User: The target is a peptidase C39-like domain-containing protein from Streptomyces, and the binder is an antibody Fv.

Target sequence: MIRGMVYAPFAEYARAEHGVDAEVHRDLTVGEIVELLDGGRQVIASVHYEIRRPHRPAPGRGGHLVLLTRRTAEGLLHFHNPSGIDADTRTAELPTDRFEPFFAGRGVSLP

Starting design: VH: QVQLVQSGAEVKKPGASVKVSCKASGYTFLDFYMHWVRQAPGQGLEWIGKIAARDGRTHFNQKFEDRATLTVDRSTSTVYMELSSLRSEDTAVYYCAKPLPFYLAYWGQGTTVTVSS VL: DIQMTQSPSSLSASVGDRVTITCRTSGNIRRKLAWYQQKPGKAPKLLIYNANTLADAVPSRFSGSGSGTDYTLTISSLQPEDFATYYCQHYYSDPRTFGGGTKVEIK

A model of the two together, with the target as the first chain:
């Protein structure tokens, strides 16, 4: 659980139960996230829990899941964080260089 | 307009090393891998490996892992591929390529490396 | 490692012919397959990605199909500028591997 070992079961569940073409990614860059989003896919990404406080230094990478949904017109990553401190932080928009220090490189892309 | 501009042709003797550069422009350099592929005369394409520009993490084709080194100069947006202990069969055109996001969409012009005694 | 078997290794055809090139993989690559065209002295040029999606500015006479382990590149009406070597490549996993190539010669 601590190492994010749930990605493959999520992908298999999504394919088996809902017919969703989920793909596991093990070593993504933030640029690959951008191009997945621009191509119309969403990304469940492993990030550090403290991404809810994105202006602070990242204590590490991974251990928590967020759903990246799109790139804004300004080029920011838009994502849902169920562990946001308040309603405003449960939906967040960050530039790639603020997202990257929290990002483990692991995730699942969805159509 | 993504551009990948490679260093010029090299002639080397067996046992030497070669270092090929690939200068990138037209995209956010730090956010992507750069891939390296080679092609021996009259032969097909062979993937060497890739490097993440931001942190320098690498993945190699096992065939090259012992002899190939990939490095990055972030200040000049340049990736380097070094191949050591050269043999005549290393004579090839060496390409850098940028993925989009995973298939290789943009290619450098190629760098011919000739290894002869 | 996933091996790519491309056939034929060469072919000759007339302008206007329908040309079919196949690529068979040693494991399921879930349509993570690209086709490249390469002319002598030039870098490879992307034609098709995700097995069946045309890259920008590629003529519609090129098409791709397939899934699982069997993939096909088709040129519906061969043109003189289509003289080249064609390669398939998977990007399902590392290492990336290429097919051996198909040299297309115009009669």

How does this design sit on the target?

Expert: Nothing here is measured in a lab; every structure and outcome is a computed prediction. Binder residues carry H: or L: for the heavy or light chain, numbered sequentially along each, and unprefixed residues are the target's.

CDR-H1, from H:Asp31 to H:Tyr33, lies along the target's Asp27 to Thr29 loop and the following helix, which bears Gly31, Glu32 and Glu35. CDR-H3 rests on that helix too, with H:Phe102 reaching His25 on a strand. In CDR-H2, H:Arg57 and H:His59 meet Asp27, while H:Arg54 touches Glu100 on another helix. L:Arg30 and L:Lys32 form salt bridges with Glu23.

User: The first step is H:His59 to Tyr. The histidine lies against Asp27 and hydrogen-bonds to it. Does this edit damage the interface?

Expert: No, predicted binding holds. Tyrosine makes the same contacts, plausibly because it is also a ring with a hydrogen-bond donor, though H:Arg57 lets go of Asp27 and Leu28. The starting design remains the baseline.

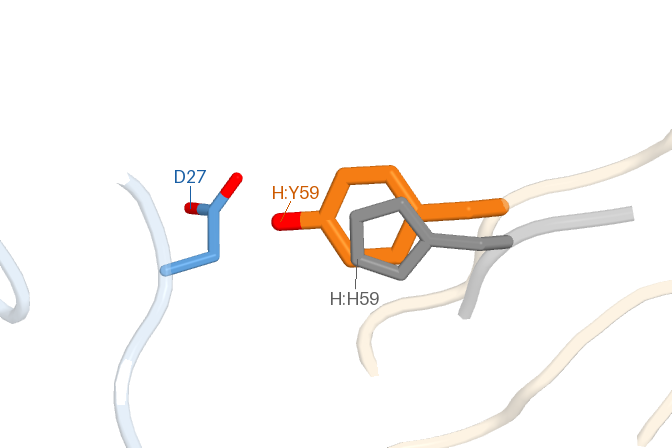
H:His59 to Tyr beside Asp27, with the old side chain gray, the new one orange and target residues blue. Here and below, any dashes link polar atoms that lie close in one sampled model; the text follows the consensus of the predictions, so the two can differ.

User: Next come H:Asp31 to Tyr, H:Leu100 to Arg and L:Tyr92 to Glu. The aspartate touches Val30 and hydrogen-bonds to Thr29, Gly31 and Thr96, the leucine rests on Glu35, and the tyrosine has no stable contact. Tell me what these do to predicted affinity.

Expert: They raise predicted affinity, and this becomes the baseline. H:Tyr31 keeps the backbone bonds to Thr29 and Gly31, spreads over Thr96 and hydrogen-bonds to Asp97, which also gains a salt bridge from H:Arg54. H:Arg100 lies against Glu35, where positive charge may suit, and L:Glu92 makes no lasting contact. No single edit can take the credit.

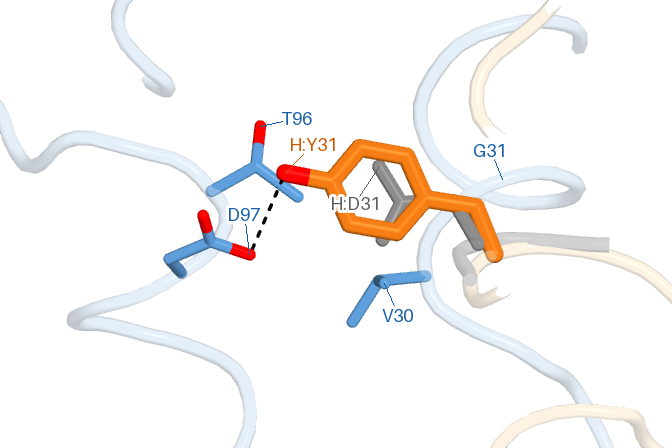
H:Asp31 to Tyr with Val30, Gly31, Thr96 and Asp97.

User: H:Phe32 sits against Gly31 and Glu35, and H:Arg100 against Glu35. Does changing both to Tyr hurt predicted binding?

Expert: Yes, predicted binding suffers badly. The variant has no reliable placement on the target, so there are no contacts to explain the loss or divide the blame.

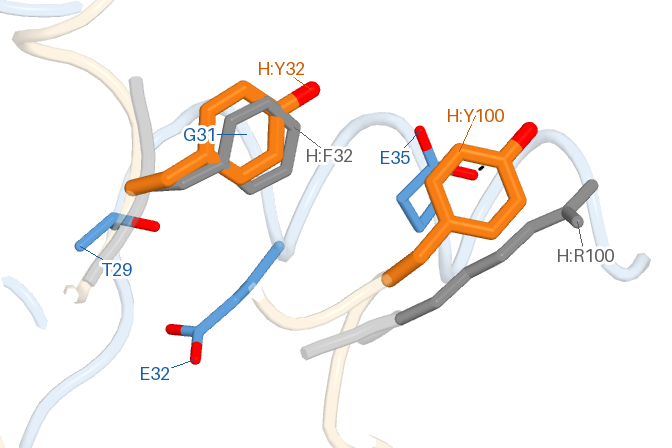
H:Phe32 to Tyr and H:Arg100 to Tyr near Thr29, Gly31, Glu32 and Glu35.

User: Take H:Tyr31 to Phe with H:Phe32 to Arg. The tyrosine hydrogen-bonds to Asp97, and the phenylalanine covers Gly31 and Glu35. How does this stack up against the baseline?

Expert: Far behind it in the predictions, with no trustworthy binding arrangement. The edits remove the hydroxyl that reaches Asp97 and replace a flat ring with a long, flexible chain; either could contribute.

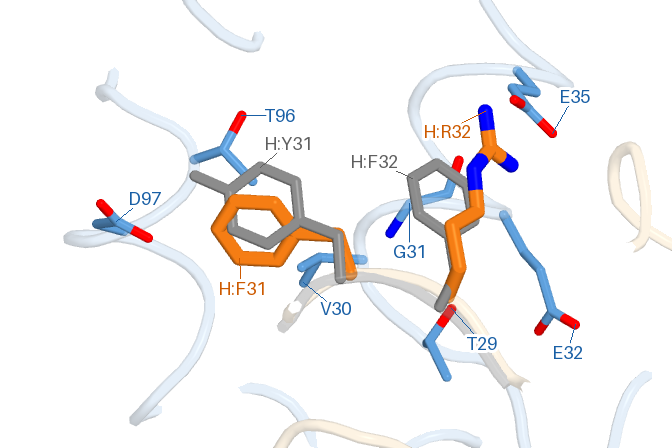
H:Tyr31 to Phe and H:Phe32 to Arg, laid onto the baseline's pose, near Thr29 to Glu32, Glu35 and Asp97.

User: In CDR-L1, L:Arg30 now sits close to the like charge of Arg15. Is L:Arg30 to Asn expected to make a weaker binder?

Expert: Yes, it is predicted to be weaker. Asparagine only grazes Arg15, and both H:Tyr33 and H:His59 lose contacts. Arginine's attraction to nearby Glu23, seen in the starting design, may outweigh any repulsion.

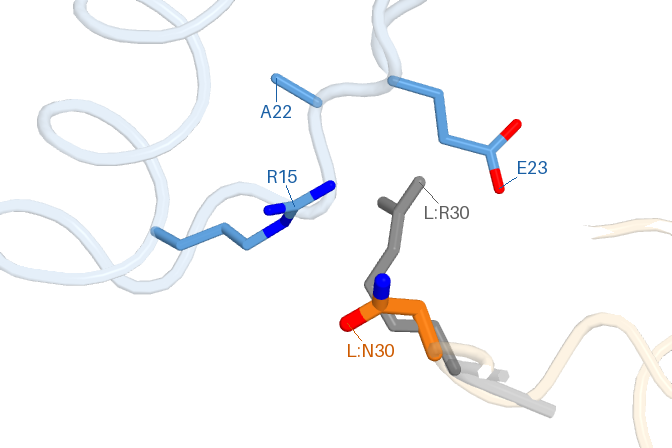
L:Arg30 to Asn with Arg15, Ala22 and Glu23.

User: H:Arg54 forms salt bridges with Asp97 and Glu100. Is the H:Arg54 to Glu variant predicted to bind weaker than the baseline, or stronger?

Expert: Much weaker, by prediction, and it settles into no dependable pose. The edit points a negative charge at acidic side chains, probably turning attraction into repulsion.

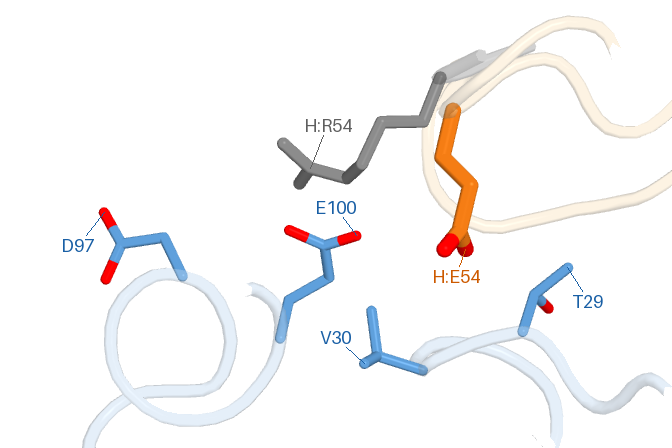
H:Arg54 to Glu with Thr29, Val30, Asp97 and Glu100.

User: Now H:Tyr31 to His and H:Phe32 to His. The first ring spans Val30, Gly31, Thr96 and Asp97, the second Gly31 and Glu35. Is the interface damaged?

Expert: No, predicted binding is about the same, and the baseline stays. H:His31 keeps the backbone bonds and the hydrogen bond to Asp97, while H:His32 still covers Gly31 and Glu35. Smaller rings seem able to do the same jobs.

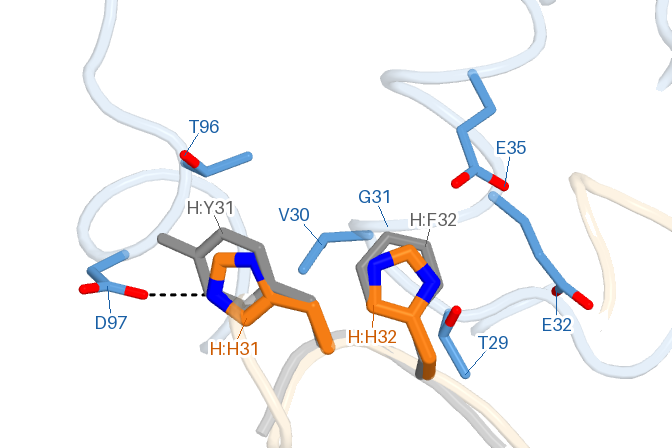
H:Tyr31 to His and H:Phe32 to His with Thr29 to Glu32, Glu35, Thr96 and Asp97.

User: H:Arg100 rests on Glu35. What does H:Arg100 to Tyr, alone, do to computed affinity?

Expert: It lowers predicted affinity sharply. Tyrosine still touches Glu35, so the contacts don't explain the drop. Lost positive charge or a stiff, bulky ring may be responsible.

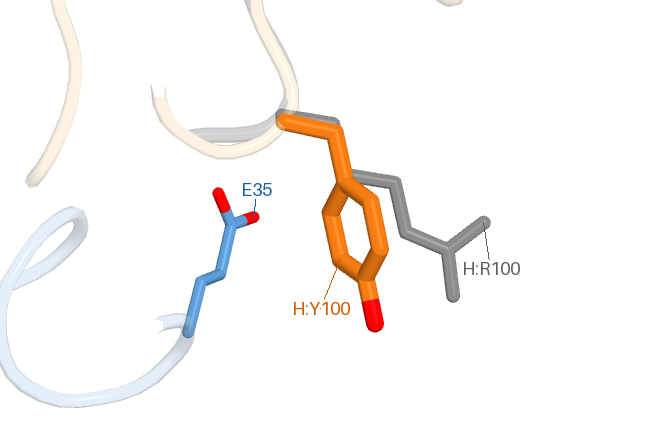
H:Arg100 to Tyr beside Glu35.

User: And H:Phe32 to Tyr alone, where the ring meets Gly31 and Glu35? Does that hurt modelled binding?

Expert: Yes, the predicted loss is large. Tyrosine keeps those contacts and adds a hydrogen bond to Glu35, and H:Arg100 gains a salt bridge there, so the contacts alone would suggest otherwise. Perhaps the longer side chain fits poorly against the helix. Either edit of the earlier tyrosine pair is thus costly by itself.

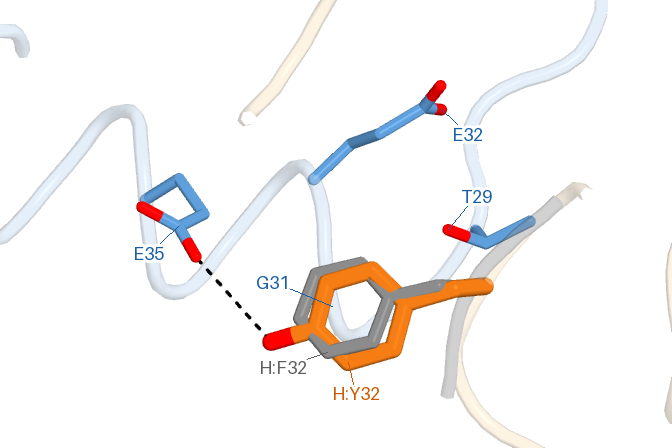
H:Phe32 to Tyr with Thr29, Gly31, Glu32 and Glu35.

User: H:Tyr33 hydrogen-bonds to the Asp27 backbone and leans on Thr29 and Glu32. How does H:Tyr33 to Arg compare with the baseline?

Expert: It is predicted to come out ahead, and becomes the baseline. Arginine keeps those contacts and adds salt bridges to Asp27 and Glu32. A positive charge between these acids probably outweighs what is lost: the H:Arg54 bridge to Asp97, the H:His59 bond to Asp27 and the packing of H:Tyr31 on Gly31.

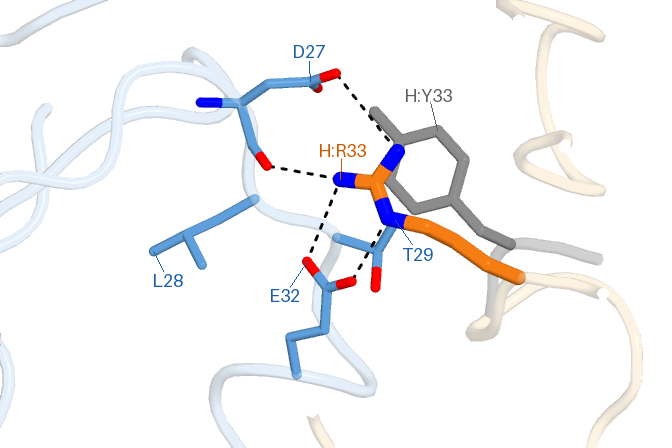
H:Tyr33 to Arg with Asp27, Leu28, Thr29 and Glu32.

User: This step combines H:Arg57 to Tyr, H:Arg100 to Val and H:Phe102 to Tyr. The first arginine holds Asp27 and the Leu28 backbone, the second touches Glu35, and the phenylalanine nestles among His25, Leu28, Glu32 and Leu36. Is the binder expected to be weaker?

Expert: Yes, far weaker in the predictions. H:Tyr57 hardly reaches Asp27, H:Val100 stays on Glu35, and H:Tyr102 hydrogen-bonds to His25 but leaves the other neighbours. H:Arg33 also slips off Thr29 and Glu32. Lost charge and lost hydrophobic packing are both plausible causes.

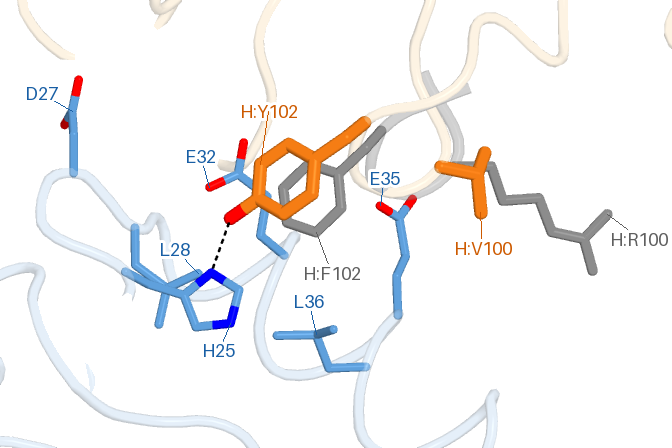
H:Phe102 to Tyr and H:Arg100 to Val with His25, Asp27, Leu28, Glu32, Glu35 and Leu36.

User: With H:Phe32 to His alone, at the ring facing Gly31 and Glu35, is the design predicted to bind weaker or stronger?

Expert: Probably neither; the predictions are roughly equal, and the baseline is unchanged. Histidine touches the same residues, suggesting that a compact ring matters more here than hydrophobicity.

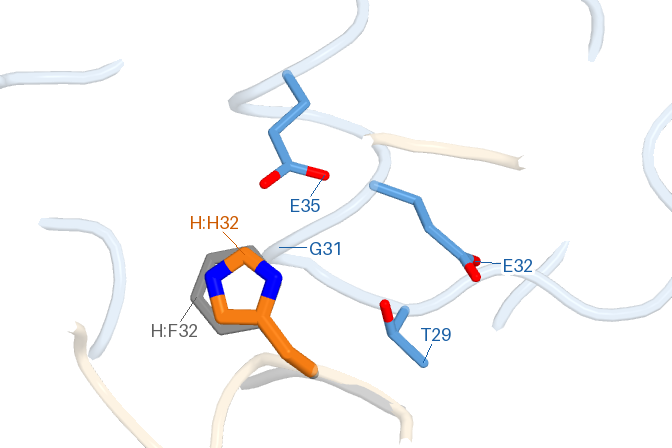
H:Phe32 to His with Thr29, Gly31, Glu32 and Glu35.

User: H:Arg54 now pairs with Glu100, and L:Arg30 with Glu23. Do H:Arg54 to Ala and L:Arg30 to Gly damage the interface?

Expert: Yes, predicted binding falls a long way. Neither small residue keeps a stable contact, and gains at Asp27 by H:Arg33 and H:His59 don't compensate. Losing salt bridges on both flanks is the likely cause, though each edit's share is unknown.

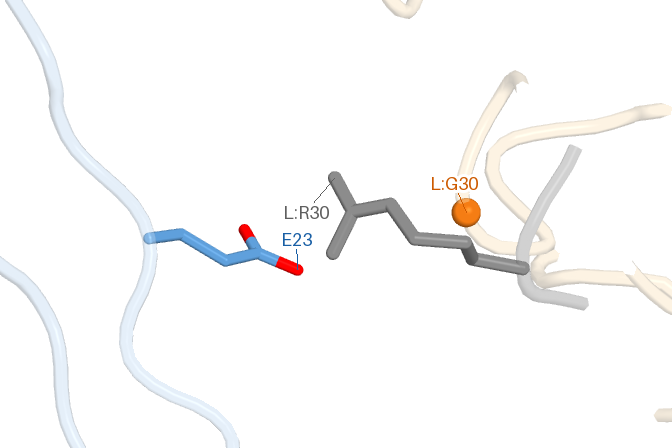
L:Arg30 to Gly beside Glu23.

User: Consider H:Phe32 to Pro, H:Arg33 to Lys and H:Arg54 to Met. The ring covers Gly31 and Glu35, H:Arg33 bridges Asp27 and Glu32, and H:Arg54 bridges to Glu100. What happens to computed affinity?

Expert: It is predicted to drop. Lysine keeps its salt bridges but leaves Thr29, while proline and methionine only brush the target. H:Tyr31 loses its backbone bonds to Thr29 and Gly31, so proline may be reshaping the loop, though the edits can't be separated.

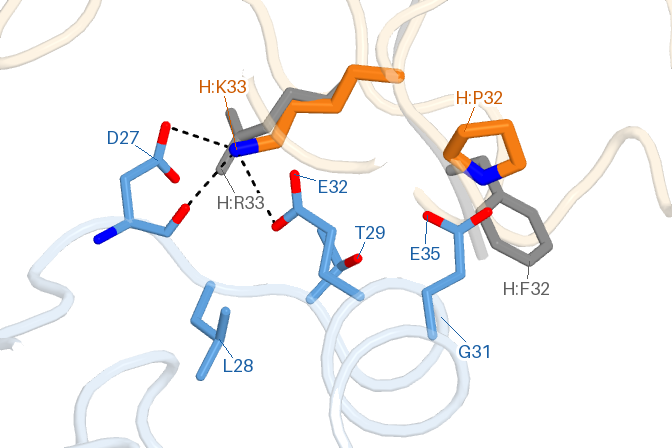
H:Arg33 to Lys and H:Phe32 to Pro with Asp27 to Thr29, Gly31, Glu32 and Glu35.

User: H:Pro101 presses against Glu32, Glu35 and Leu36. Does H:Pro101 to Leu hurt modelled binding?

Expert: Yes, the prediction is worse. Leucine touches Glu35 and Leu36 and adds a backbone hydrogen bond to Glu35, but it misses Glu32, and H:Arg100 comes off Glu35. Proline's rigid ring may hold CDR-H3 in shape against the helix.

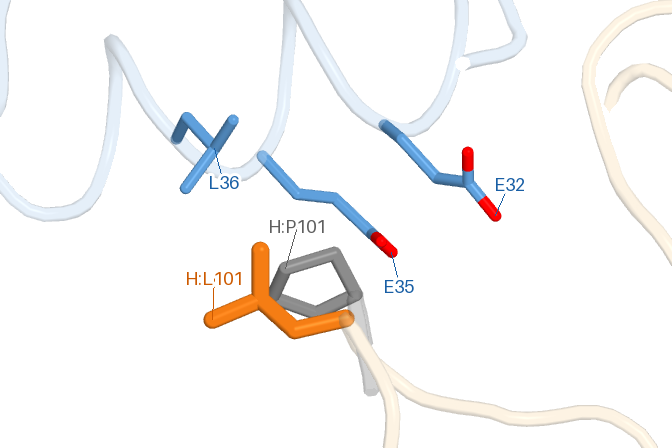
H:Pro101 to Leu with Glu32, Glu35 and Leu36.

User: How does H:Phe32 to Arg alone, replacing the ring on Gly31 and Glu35, stack up against the baseline?

Expert: Behind it, by prediction. Arginine keeps both contacts and forms a salt bridge with Glu35, but H:Arg33 loses touch with Thr29. As with tyrosine, a longer side chain may fit poorly here despite an added bond.

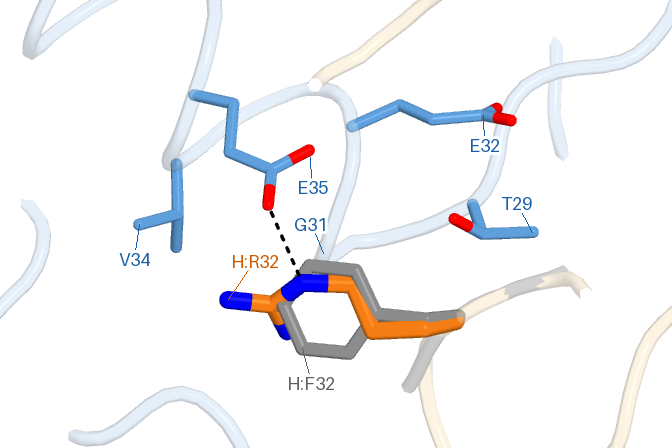
H:Phe32 to Arg with Thr29, Gly31, Glu32, Val34 and Glu35.

User: Next are H:Tyr31 to Asp and H:Phe32 to His. The tyrosine touches Val30 and Thr96 and has backbone bonds to Thr29 and Gly31; the phenylalanine lies on Gly31 and Glu35. Are they expected to make a weaker binder?

Expert: No, a stronger one is predicted, and it becomes the baseline. H:Asp31 keeps the backbone bonds and regains its original hydrogen bond to Thr96, while H:His32 covers Gly31 and Glu35. H:Arg57 loses its packing on Asp27. Since histidine alone is level, the gain probably comes from the aspartate or from the pairing.

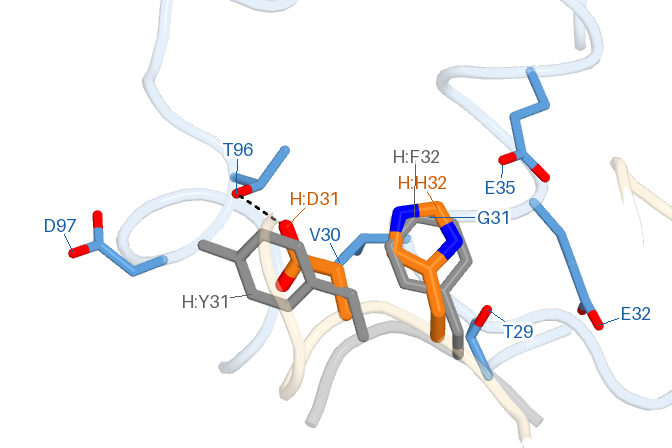
H:Tyr31 to Asp and H:Phe32 to His with Thr29 to Glu32, Glu35, Thr96 and Asp97.

User: Take H:Arg33 to Lys, H:Arg57 to Asn and H:Phe102 to His. Both arginines pair with Asp27, H:Arg33 also meets Thr29 and Glu32, and the phenylalanine touches His25, Leu28 and Glu32. Is this variant predicted to bind weaker or stronger?

Expert: Weaker, according to the prediction. Lysine again keeps its salt bridges without Thr29, while H:Asn57 scarcely reaches Asp27 and H:His102 only skims His25. H:His32 gains a hydrogen bond to Glu35, but H:Asp31 loses its bond to Thr96. The shorter side chains may simply cover too little, with no one edit clearly responsible.

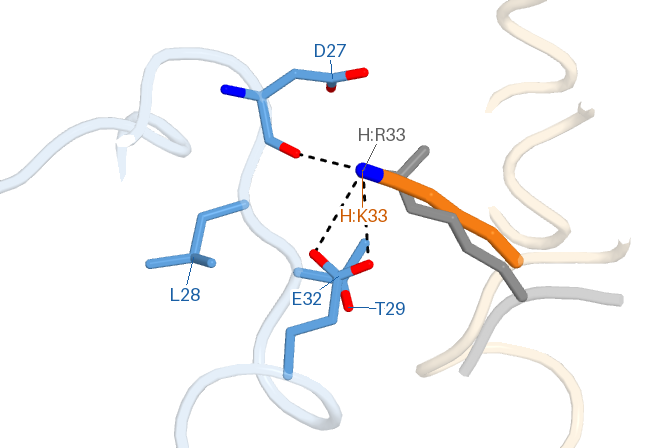
H:Arg33 to Lys with Asp27, Leu28, Thr29 and Glu32.

User: Which design is best overall?

Expert: The current baseline, which carries H:Phe32 to His, H:Tyr33 to Arg, H:Leu100 to Arg and L:Tyr92 to Glu, with H:Asp31 restored. It is predicted to bind far better than the starting design, through a confidently modelled interface.

Final design: VH: QVQLVQSGAEVKKPGASVKVSCKASGYTFLDHRMHWVRQAPGQGLEWIGKIAARDGRTHFNQKFEDRATLTVDRSTSTVYMELSSLRSEDTAVYYCAKPRPFYLAYWGQGTTVTVSS VL: DIQMTQSPSSLSASVGDRVTITCRTSGNIRRKLAWYQQKPGKAPKLLIYNANTLADAVPSRFSGSGSGTDYTLTISSLQPEDFATYYCQHYESDPRTFGGGTKVEIK

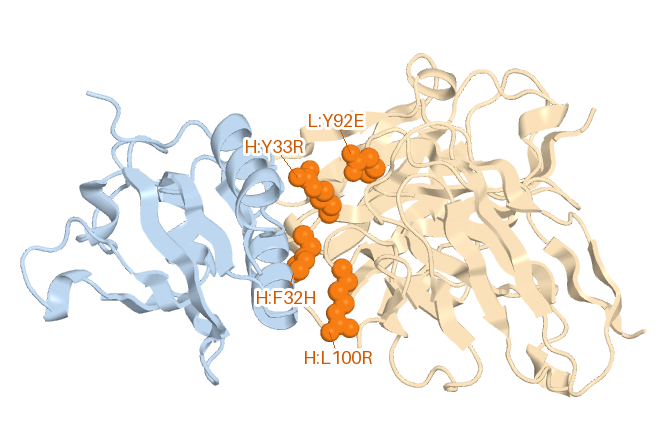
The whole final complex, with the target pale blue, the binder pale orange and side chains that differ from the start as orange spheres.

User: What does this target want from a binder?

Expert: The predictions favor well-placed positive charge against its acidic surface. The clearest case is H:Arg33, between Asp27 and Glu32. They also favor keeping H:Arg54 at Glu100, L:Arg30 beside L:Lys32 at Glu23, and H:Arg100 at Glu35, which also pairs with H:Lys98. H:Arg57 at Asp27 looks useful, though it is only changed alongside other edits.

Along the helix, they favor fit: H:Asp31 bonding to Thr29, Gly31 and Thr96, a compact His or Phe at H:32, and proline at H:101. H:Phe102 against His25 and Leu28 also seems worth keeping, again on evidence from combined edits.

They disfavor an acid at H:54, tyrosine at H:100, and tyrosine or arginine at H:32, where even a new bond to Glu35 comes with weaker predicted binding.